# A minibinder against an AraC-like DNA-binding protein

The target, an AraC-like DNA-binding protein from Pseudomonadota, poses a problem of mixed chemistry. Its helices carry leucines and aromatic rings alongside arginines and lysines. Covering nonpolar surface is generally favorable, but stripping water from a charge is costly unless a partner replaces it, and here the two kinds of side chain are close neighbors.

The target sequence, which may be one domain of the protein, is: MSERSLKRLMVQETGLSFGRWRRQLHLVIALRELASGATVQRVSSDLGYESATAFIVMFKKALGTTPARYFAS

The starting design, a 92-residue minibinder, is: MDLLDELRKLFSEYPDPDNLRLLDYVIDFAEKNGYTDEEIFNAFYAYFKEAIRRAAPSLSDEEVRAKAYSQGRLMHILFKEIRKIRRAAEAQ

The predicted pose of the binder on its target:
Amino acid sequence: MSERSLKRLMVQETGLSFGRWRRQLHLVIALRELASGATVQRVSSDLGYESATAFIVMFKKALGTTPARYFAS
Amino acid sequence: MDLLDELRKLFSEYPDPDNLRLLDYVIDFAEKNGYTDEEIFNAFYAYFKEAIRRAAPSLSDEEVRAKAYSQGRLMHILFKEIRKIRRAAEAQ
Repeated sequence: MSERSLKRLMVQETGLSFGRWRRQLHLVIALRELASGATVQRVSSDLGYESATAFIVMFKKALGTTPARYFAS
Repeated sequence: MDLLDELRKLFSEYPDPDNLRLLDYVIDFAEKNGYTDEEIFNAFYAYFKEAIRRAAPSLSDEEVRAKAYSQGRLMHILFKEIRKIRRAAEAQ
């Protein structure tokens, strides 16, 4: 996502969509970082989650399984 | 059936905006029917224009297009990241 597109989302955000785009952006970052070998703890901290558990709850809600299971092959 | 119609169906079946499991079905449908990434993005964009017009009918056409573009771009990026992960898993 371009910086200009992200700024536009933030400027034009309604109360309805702000939390949604933030979670979607967190998921893009999380998927890229975890696929590159970052730990769940590192990604959770970088995204500003209170704990790795809070991040795992968000991830599971969005993708239906934990990060560990999602990347297991 | 075209991709926009499939998106309308899937978003109706999976209405929770925090649930992205519908993207597995979009990936399967797009691969089965051979849609290009340009076509996939355009379908997301068209869907979000419809959805935003319904949810916020007072927005100008310019505002609807800007919001639909941003949401469609983000959804398409998520689509591509999930597809990449699935393809890597299938190759093992």

All structures and outcomes here are computed, and no assay stands behind any of them. Each round edits the best design so far and is judged against it, and edits always refer to binder positions.

## Helix 4 and the surrounding scaffold

Round 1 makes I85Y in binder helix 4. The starting design cannot be placed reliably on the target, so Ile85, like its other residues, has no known partners. Taken alone, I85Y is predicted to make the design bind less tightly, and it is dropped. The variant's placement is also uncertain. Tyrosine is bulkier and more polar than isoleucine, but no contacts show whether either property matters.

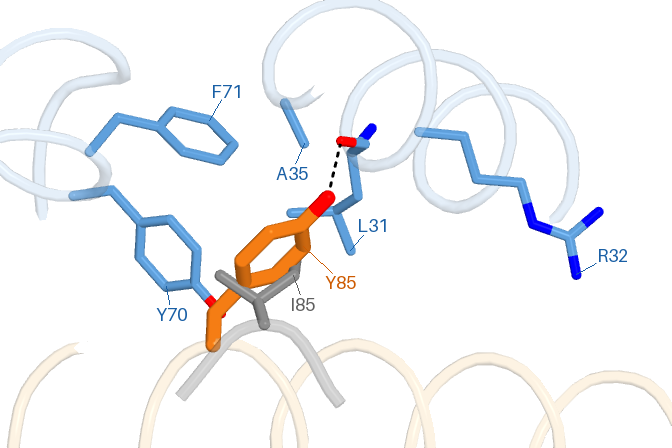
I85Y near target Leu31, Arg32, Tyr70 and Phe71, with the old side chain gray, the new one orange and target residues blue, as in every close-up. Here and below, any dashes link polar atoms that lie close in one sampled model; a bond that most other predictions lack is treated as absent in the text.

Round 2 makes F48Y/M75Q, adding a hydroxyl to binder Phe48 in helix 3 and replacing Met75 in helix 4 with an amide side chain. The model suggests that the pair hinders recognition of the target. No trustworthy complex emerges. Both edits add polarity, which could cost some packing, but their effects cannot be separated.

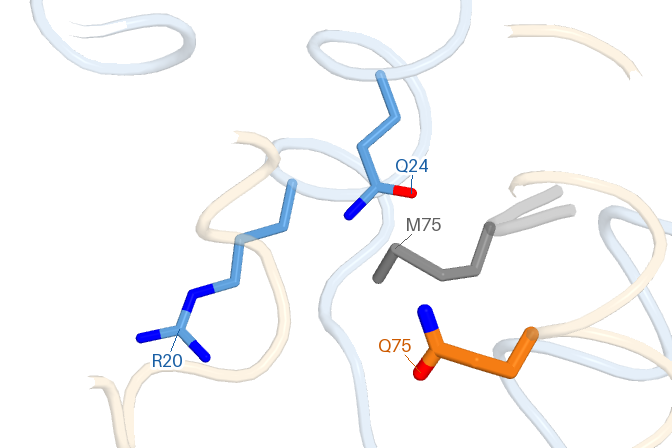
M75Q with target Arg20 and Gln24.

Round 3 makes I82W, putting the largest aromatic side chain in place of binder Ile82 in helix 4. For binding to the target, the edit is predicted to be harmful. The binder's position remains unresolved, so a shortage of room for the indole is only a guess.

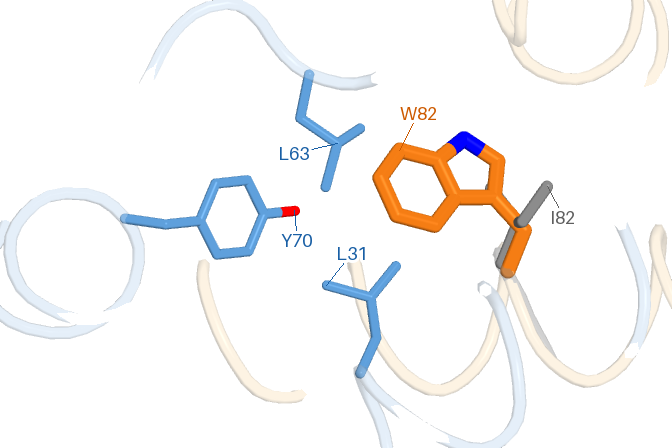
I82W with target Leu31, Leu63 and Tyr70, the old binder overlaid on the new pose.

Round 4 makes D18S/A66R, removing an acid from a binder loop and adding a base to helix 4. The variant's predicted affinity decreases. There are again no dependable contacts to read. Both edits make the binder more positive, which may suit an arginine-rich target poorly.

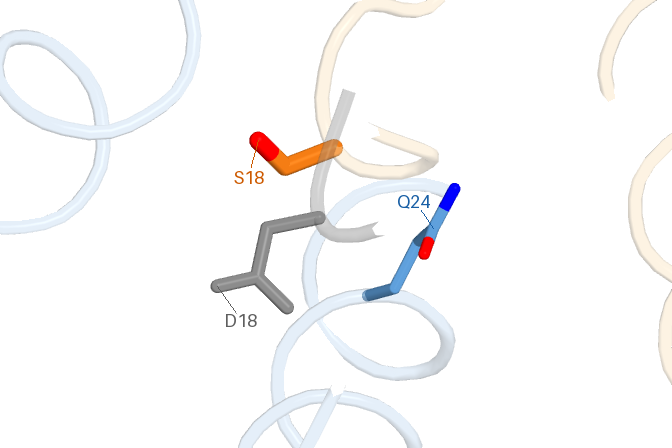
D18S with target Gln24, the old binder overlaid on the new pose.

Round 5 makes P17D/I85V, exchanging the binder's rigid loop residue Pro17 for an acid and shortening Ile85 by a carbon. The computed change in binding is a decrease. With no settled arrangement for either design, the loss cannot be traced to a looser loop or to the smaller side chain.

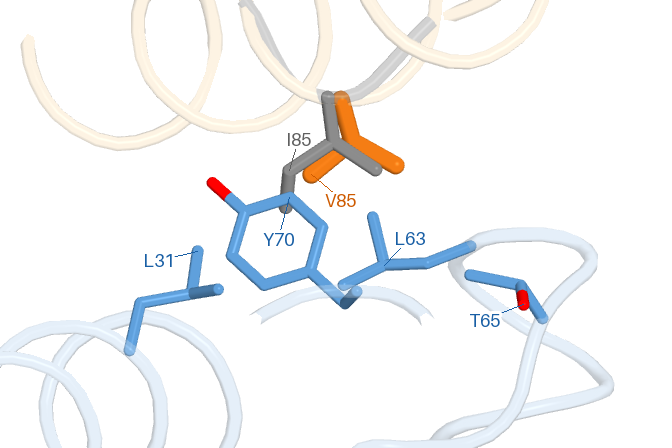
I85V with target Leu31, Leu63, Thr65 and Tyr70, the old binder overlaid on the new pose.

Round 6 makes S70A/I82Y, both in binder helix 4, taking the hydroxyl from Ser70 and giving position 82 a phenol ring. This variant is expected to bind less tightly than the starting design, which remains the best design so far. The complex is still too uncertain to explain why, although the result agrees with round 3, which also places a ring at position 82.

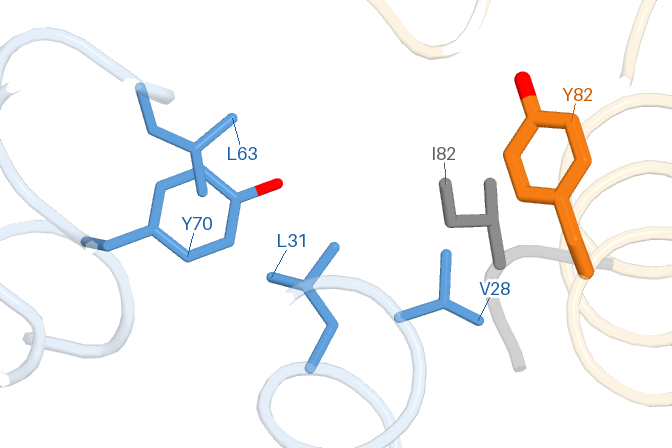
I82Y with target Val28, Leu31, Leu63 and Tyr70.

## Helix 2 and the loop leading into it

Round 7 makes R21V/I77L. Binder Arg21 in helix 2 becomes small and nonpolar, and Ile77 in helix 4 becomes its differently branched isomer. Neither old residue has contacts that can be assigned. The model suggests that the pair greatly enhances recognition of the target, and both edits are carried forward.

The binder now takes a well-defined position, with its Val21 against target Leu63 and its Leu77 against target Leu6. Removing arginine may spare the binder an awkward charge beside a leucine and near target Lys61. Leucine also tends to favor a helix more than isoleucine does. Either edit, or both, could be responsible.

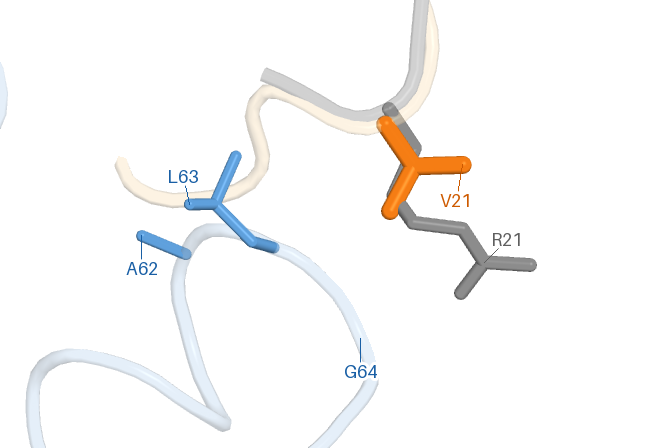
R21V with target Ala62, Leu63 and Gly64.

Round 8 makes N19S/K67Q. In the loop, binder Asn19 only grazes target Lys61 and Ala62, while binder Lys67 in helix 4 rests against target Leu16. The pair is predicted to harm binding and is not kept. Ser19 retains the same faint contacts, whereas Gln67 finds no lasting partner. The lysine's long hydrocarbon stem may supply useful packing, though an effect of serine on the loop cannot be excluded.

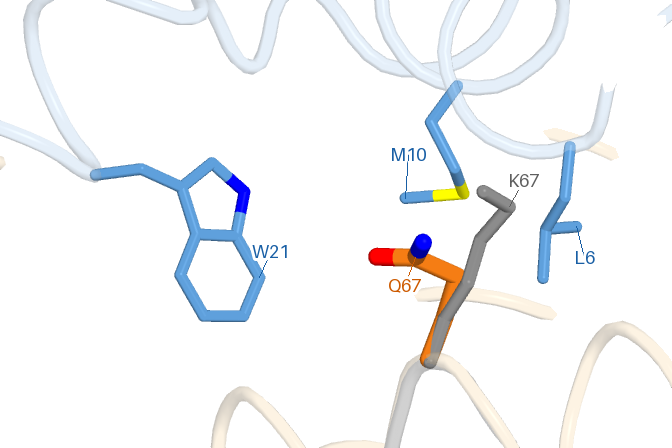
K67Q with target Leu6, Met10 and Trp21, the old binder overlaid on the new pose.

## The target's helical face from Trp21 to Arg32

Round 9 makes L74N/E81I in helix 4. Binder Leu74 lies against target Trp21 and Gln24. Binder Glu81 lies along target Leu31 and Arg32 and forms a salt bridge with the arginine. Predicted affinity falls sharply, and the model can no longer place the binder reliably. Asparagine is probably a poor cover for the tryptophan, and isoleucine cannot pair with a charge, but the share of each in the loss is unknown.

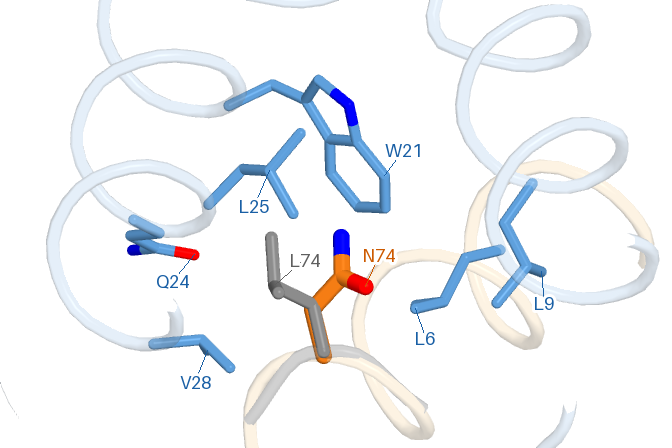
L74N overlaid on the earlier design's pose, with target Trp21, Gln24, Leu25 and Val28.

Round 10 makes D18S/E81M. Binder Asp18 forms salt bridges with target Arg23 and Lys61 and also nestles against that lysine, while binder Glu81 pairs with target Arg32 beside Leu31. The computed change in binding is a large decrease, and the complex loses its definition. Methionine could in principle preserve the glutamate's packing, so the likelier cause is the removal of acids that face basic target residues.

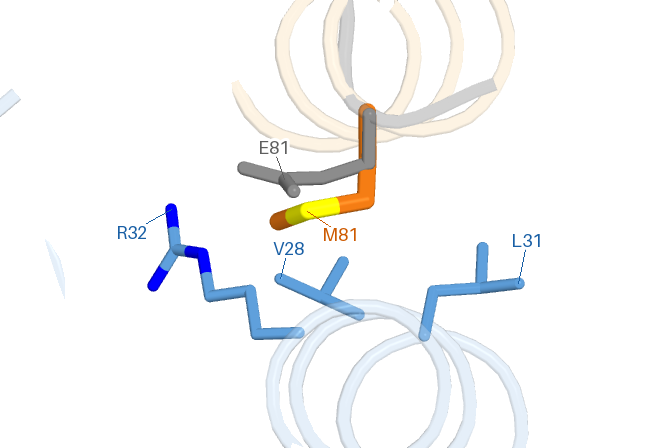
E81M overlaid on the earlier design's pose, with target Val28, Leu31 and Arg32.

Round 11 makes L74Y/I85W. Binder Leu74 sits on target Trp21 and Gln24, and binder Ile85 fits among target Leu31, Tyr70 and Phe71. The variant is expected to bind far less tightly than the best design so far. It yields no dependable contacts. Aromatic neighbors need not call for aromatic partners, and one or both rings may be too large for spaces that aliphatic side chains already fill.

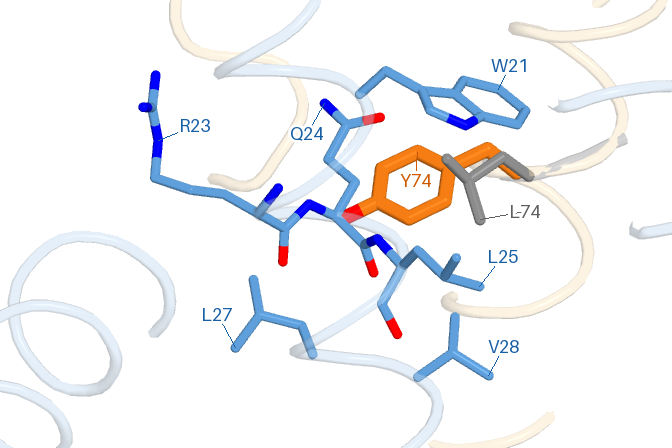
L74Y overlaid on the earlier design's pose, with target Trp21, Gln24, Leu25 and their neighbors.

Round 12 makes S70K in helix 4, where the small binder Ser70 sits against target Trp21. The model suggests that this edit severely hinders recognition, and the binder's placement becomes uncertain. As a lone edit, it ties the loss to position 70. A long cationic side chain plausibly crowds a close approach to the tryptophan or is repelled by the basic surface.

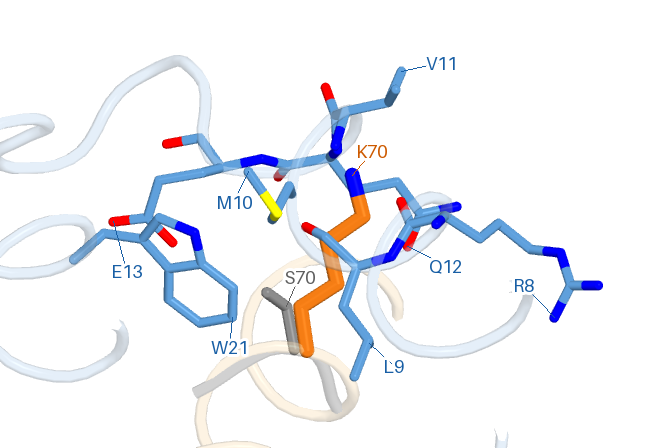
S70K overlaid on the earlier design's pose, with target Trp21 and the stretch from Arg8 to Glu13.

Round 13 makes L78R, also in helix 4. Binder Leu78 covers target Gln24, Leu27 and Val28. For binding, the edit is predicted to be very harmful, so the round 7 variant remains the best design so far. No reliable complex survives. Arginine would bring a charge into a largely nonpolar patch with no acid among those partners, which is a likely explanation.

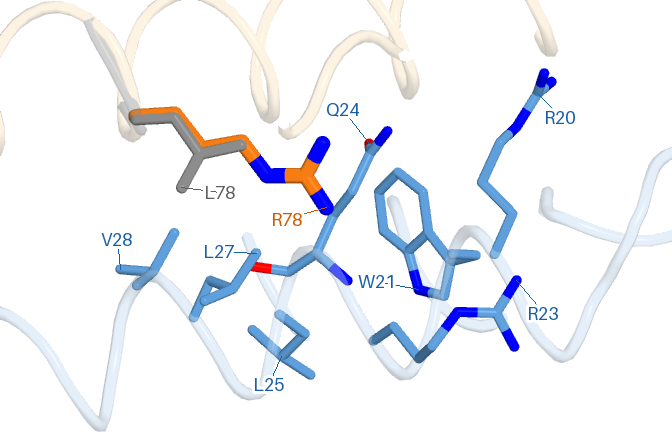
L78R overlaid on the earlier design's pose, with target Gln24, Leu27, Val28 and their neighbors.

## The target's C-terminal segment

Round 14 makes A89K, late in helix 4, where binder Ala89 has no persistent contact with the target. Predicted affinity increases greatly, and the edit joins R21V/I77L in the best design so far.

Lys89 donates a hydrogen bond to the backbone of target Tyr70 and lies against target Phe71. Farther along the interface, binder Leu74 now also reaches target Leu25. Lysine seems to span a gap that alanine cannot, offering its stem to the ring and its amine to the backbone, and it may help seat the whole helix. Positive charge can therefore suit this basic target where it has a local partner.

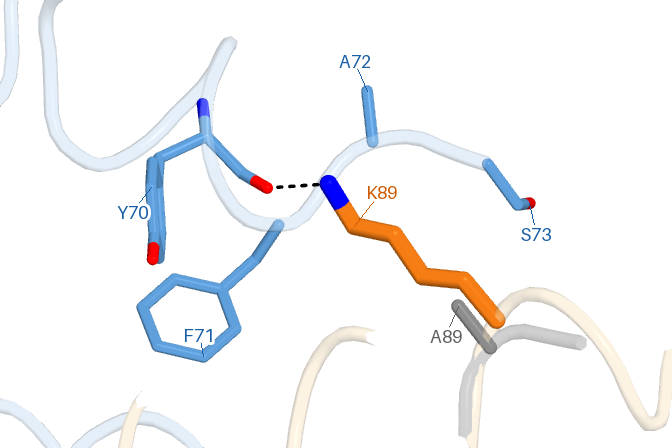
A89K with target Tyr70, Phe71, Ala72 and Ser73.

Round 15 makes I82K. Binder Ile82 has only glancing contact with target Leu31, Leu63 and Tyr70. The computed change in binding is a large decrease, and the edit is dropped. Lys82 does press against target Leu63 and form a hydrogen bond with target Tyr70, so added contacts are no guarantee of improvement. They probably fail to repay the cost of putting a charge among nonpolar groups. Together with the tryptophan and tyrosine variants, this points to a preference for a compact aliphatic residue.

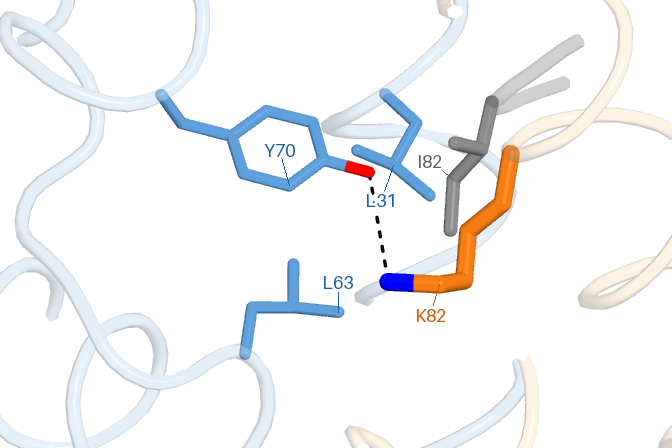
I82K with target Leu31, Leu63 and Tyr70.

Round 16 makes D18T/Q92T. Binder Asp18 pairs with target Arg23 and Lys61, and the binder's terminal Gln92 forms a hydrogen bond with target Ser73. This variant is expected to bind much less tightly than the best design so far and is not kept. Thr18 touches target Arg23 but cannot form salt bridges, and Thr92 has no regular partner. Lost charge pairing would fit rounds 4 and 10 as well, although Asp18 is never edited alone.

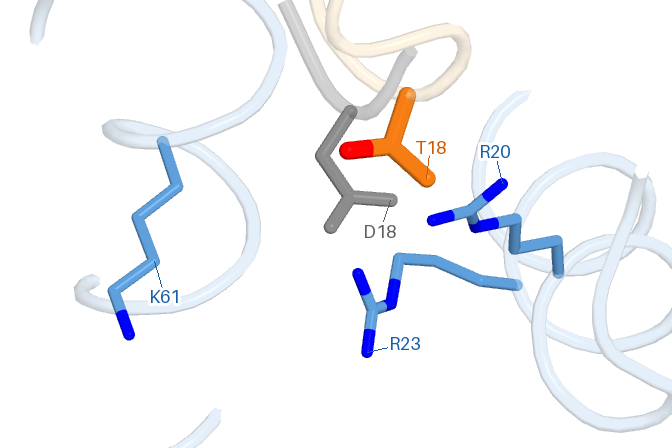
D18T with target Arg20, Arg23 and Lys61.

## The surface around target Ala62 and Arg20

Round 17 makes V21Q/A56M. In the best design so far, binder Val21 only brushes target Ala62, Leu63 and Gly64, and binder Ala56, in a loop, just reaches target Thr14. The model suggests that the pair enhances recognition, and both edits are carried forward.

Gln21 settles against target Leu63 and Gly64, and its backbone forms a hydrogen bond with the backbone of target Ala62. Binder Leu20 also gains packing against that alanine, while Met56 has no sustained target contact. Because the new bond involves main-chain atoms, glutamine may help indirectly, perhaps by letting helix 2 sit closer than branched valine allows. The contacts point toward position 21, but no variant isolates it.

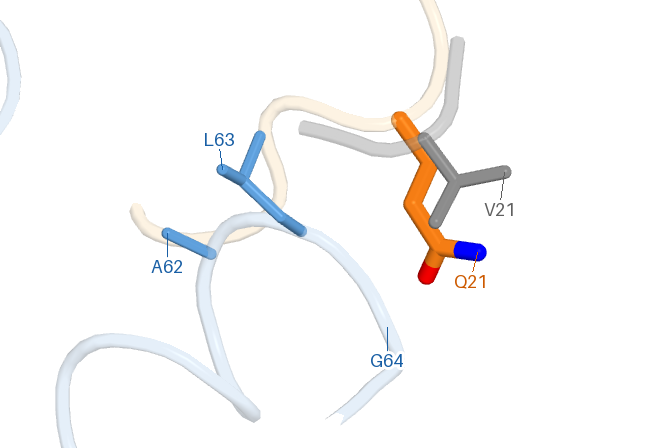
V21Q with target Ala62, Leu63 and Gly64.

Round 18 makes P17E/S70A. Binder Pro17 rests on target Arg20, and binder Ser70 now forms a hydrogen bond with target Trp21. The pair is predicted to harm binding and is dropped. Glu17 keeps the contact with Arg20 and adds a salt bridge, but Ala70 only skims Trp21, and binder Leu20 loses its packing against target Ala62. The missing hydroxyl, a loop no longer stiffened by proline, or both may outweigh the new charge pair.

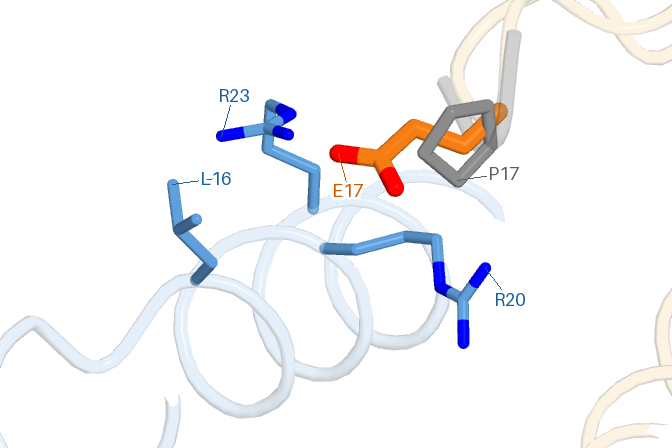
P17E with target Leu16, Arg20 and Arg23.

## The whole interface

The best design overall is the round 17 variant, which differs from the start by R21Q/A56M/I77L/A89K. It is predicted to bind far better than the starting design, with a confidently modelled interface.

Its sequence is: MDLLDELRKLFSEYPDPDNLQLLDYVIDFAEKNGYTDEEIFNAFYAYFKEAIRRAMPSLSDEEVRAKAYSQGRLMHLLFKEIRKIRRAKEAQ

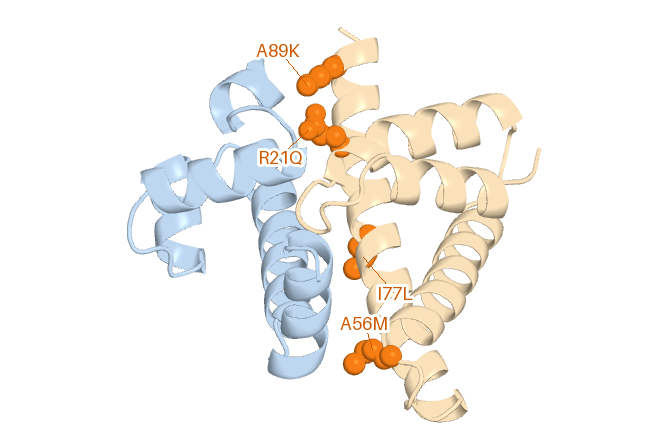
The whole final complex, with the target pale blue, the binder pale orange and the side chains that differ from the start as orange spheres.

The predictions favor a binder whose helix 4 presents a stripe of medium-sized aliphatic residues. Binder Leu74 covers target Trp21, Gln24 and Leu25, binder Leu78 covers target Gln24, Leu27 and Val28, and binder Ile85 meets target Leu31, Tyr70 and Phe71. Isoleucine is also preferred at binder position 82 despite its light contact. Binder Leu77 and Met56 each arrive with another edit and are not among the final contacts, so their own value is unresolved.

Around that stripe, the predictions favor polar residues with specific partners: a small Ser70 for target Trp21, acidic Asp18 and Glu81 for target Arg23 and Arg32 respectively, and a long Lys89 for the backbone of target Tyr70. Binder Gln71 forms a hydrogen bond with target Gln24 but is untested. In helix 2, Leu20 and an uncharged Gln21 bond through their backbones to target Ala62, while binder Pro17 rests on target Arg20.

The clearest things to avoid, on the evidence of single edits, are long cationic side chains at binder positions 70, 78 and 82 and large rings at 82 and 85. Paired edits also argue, less directly, against removing the acids at 18 and 81 or replacing Pro17 or Leu74.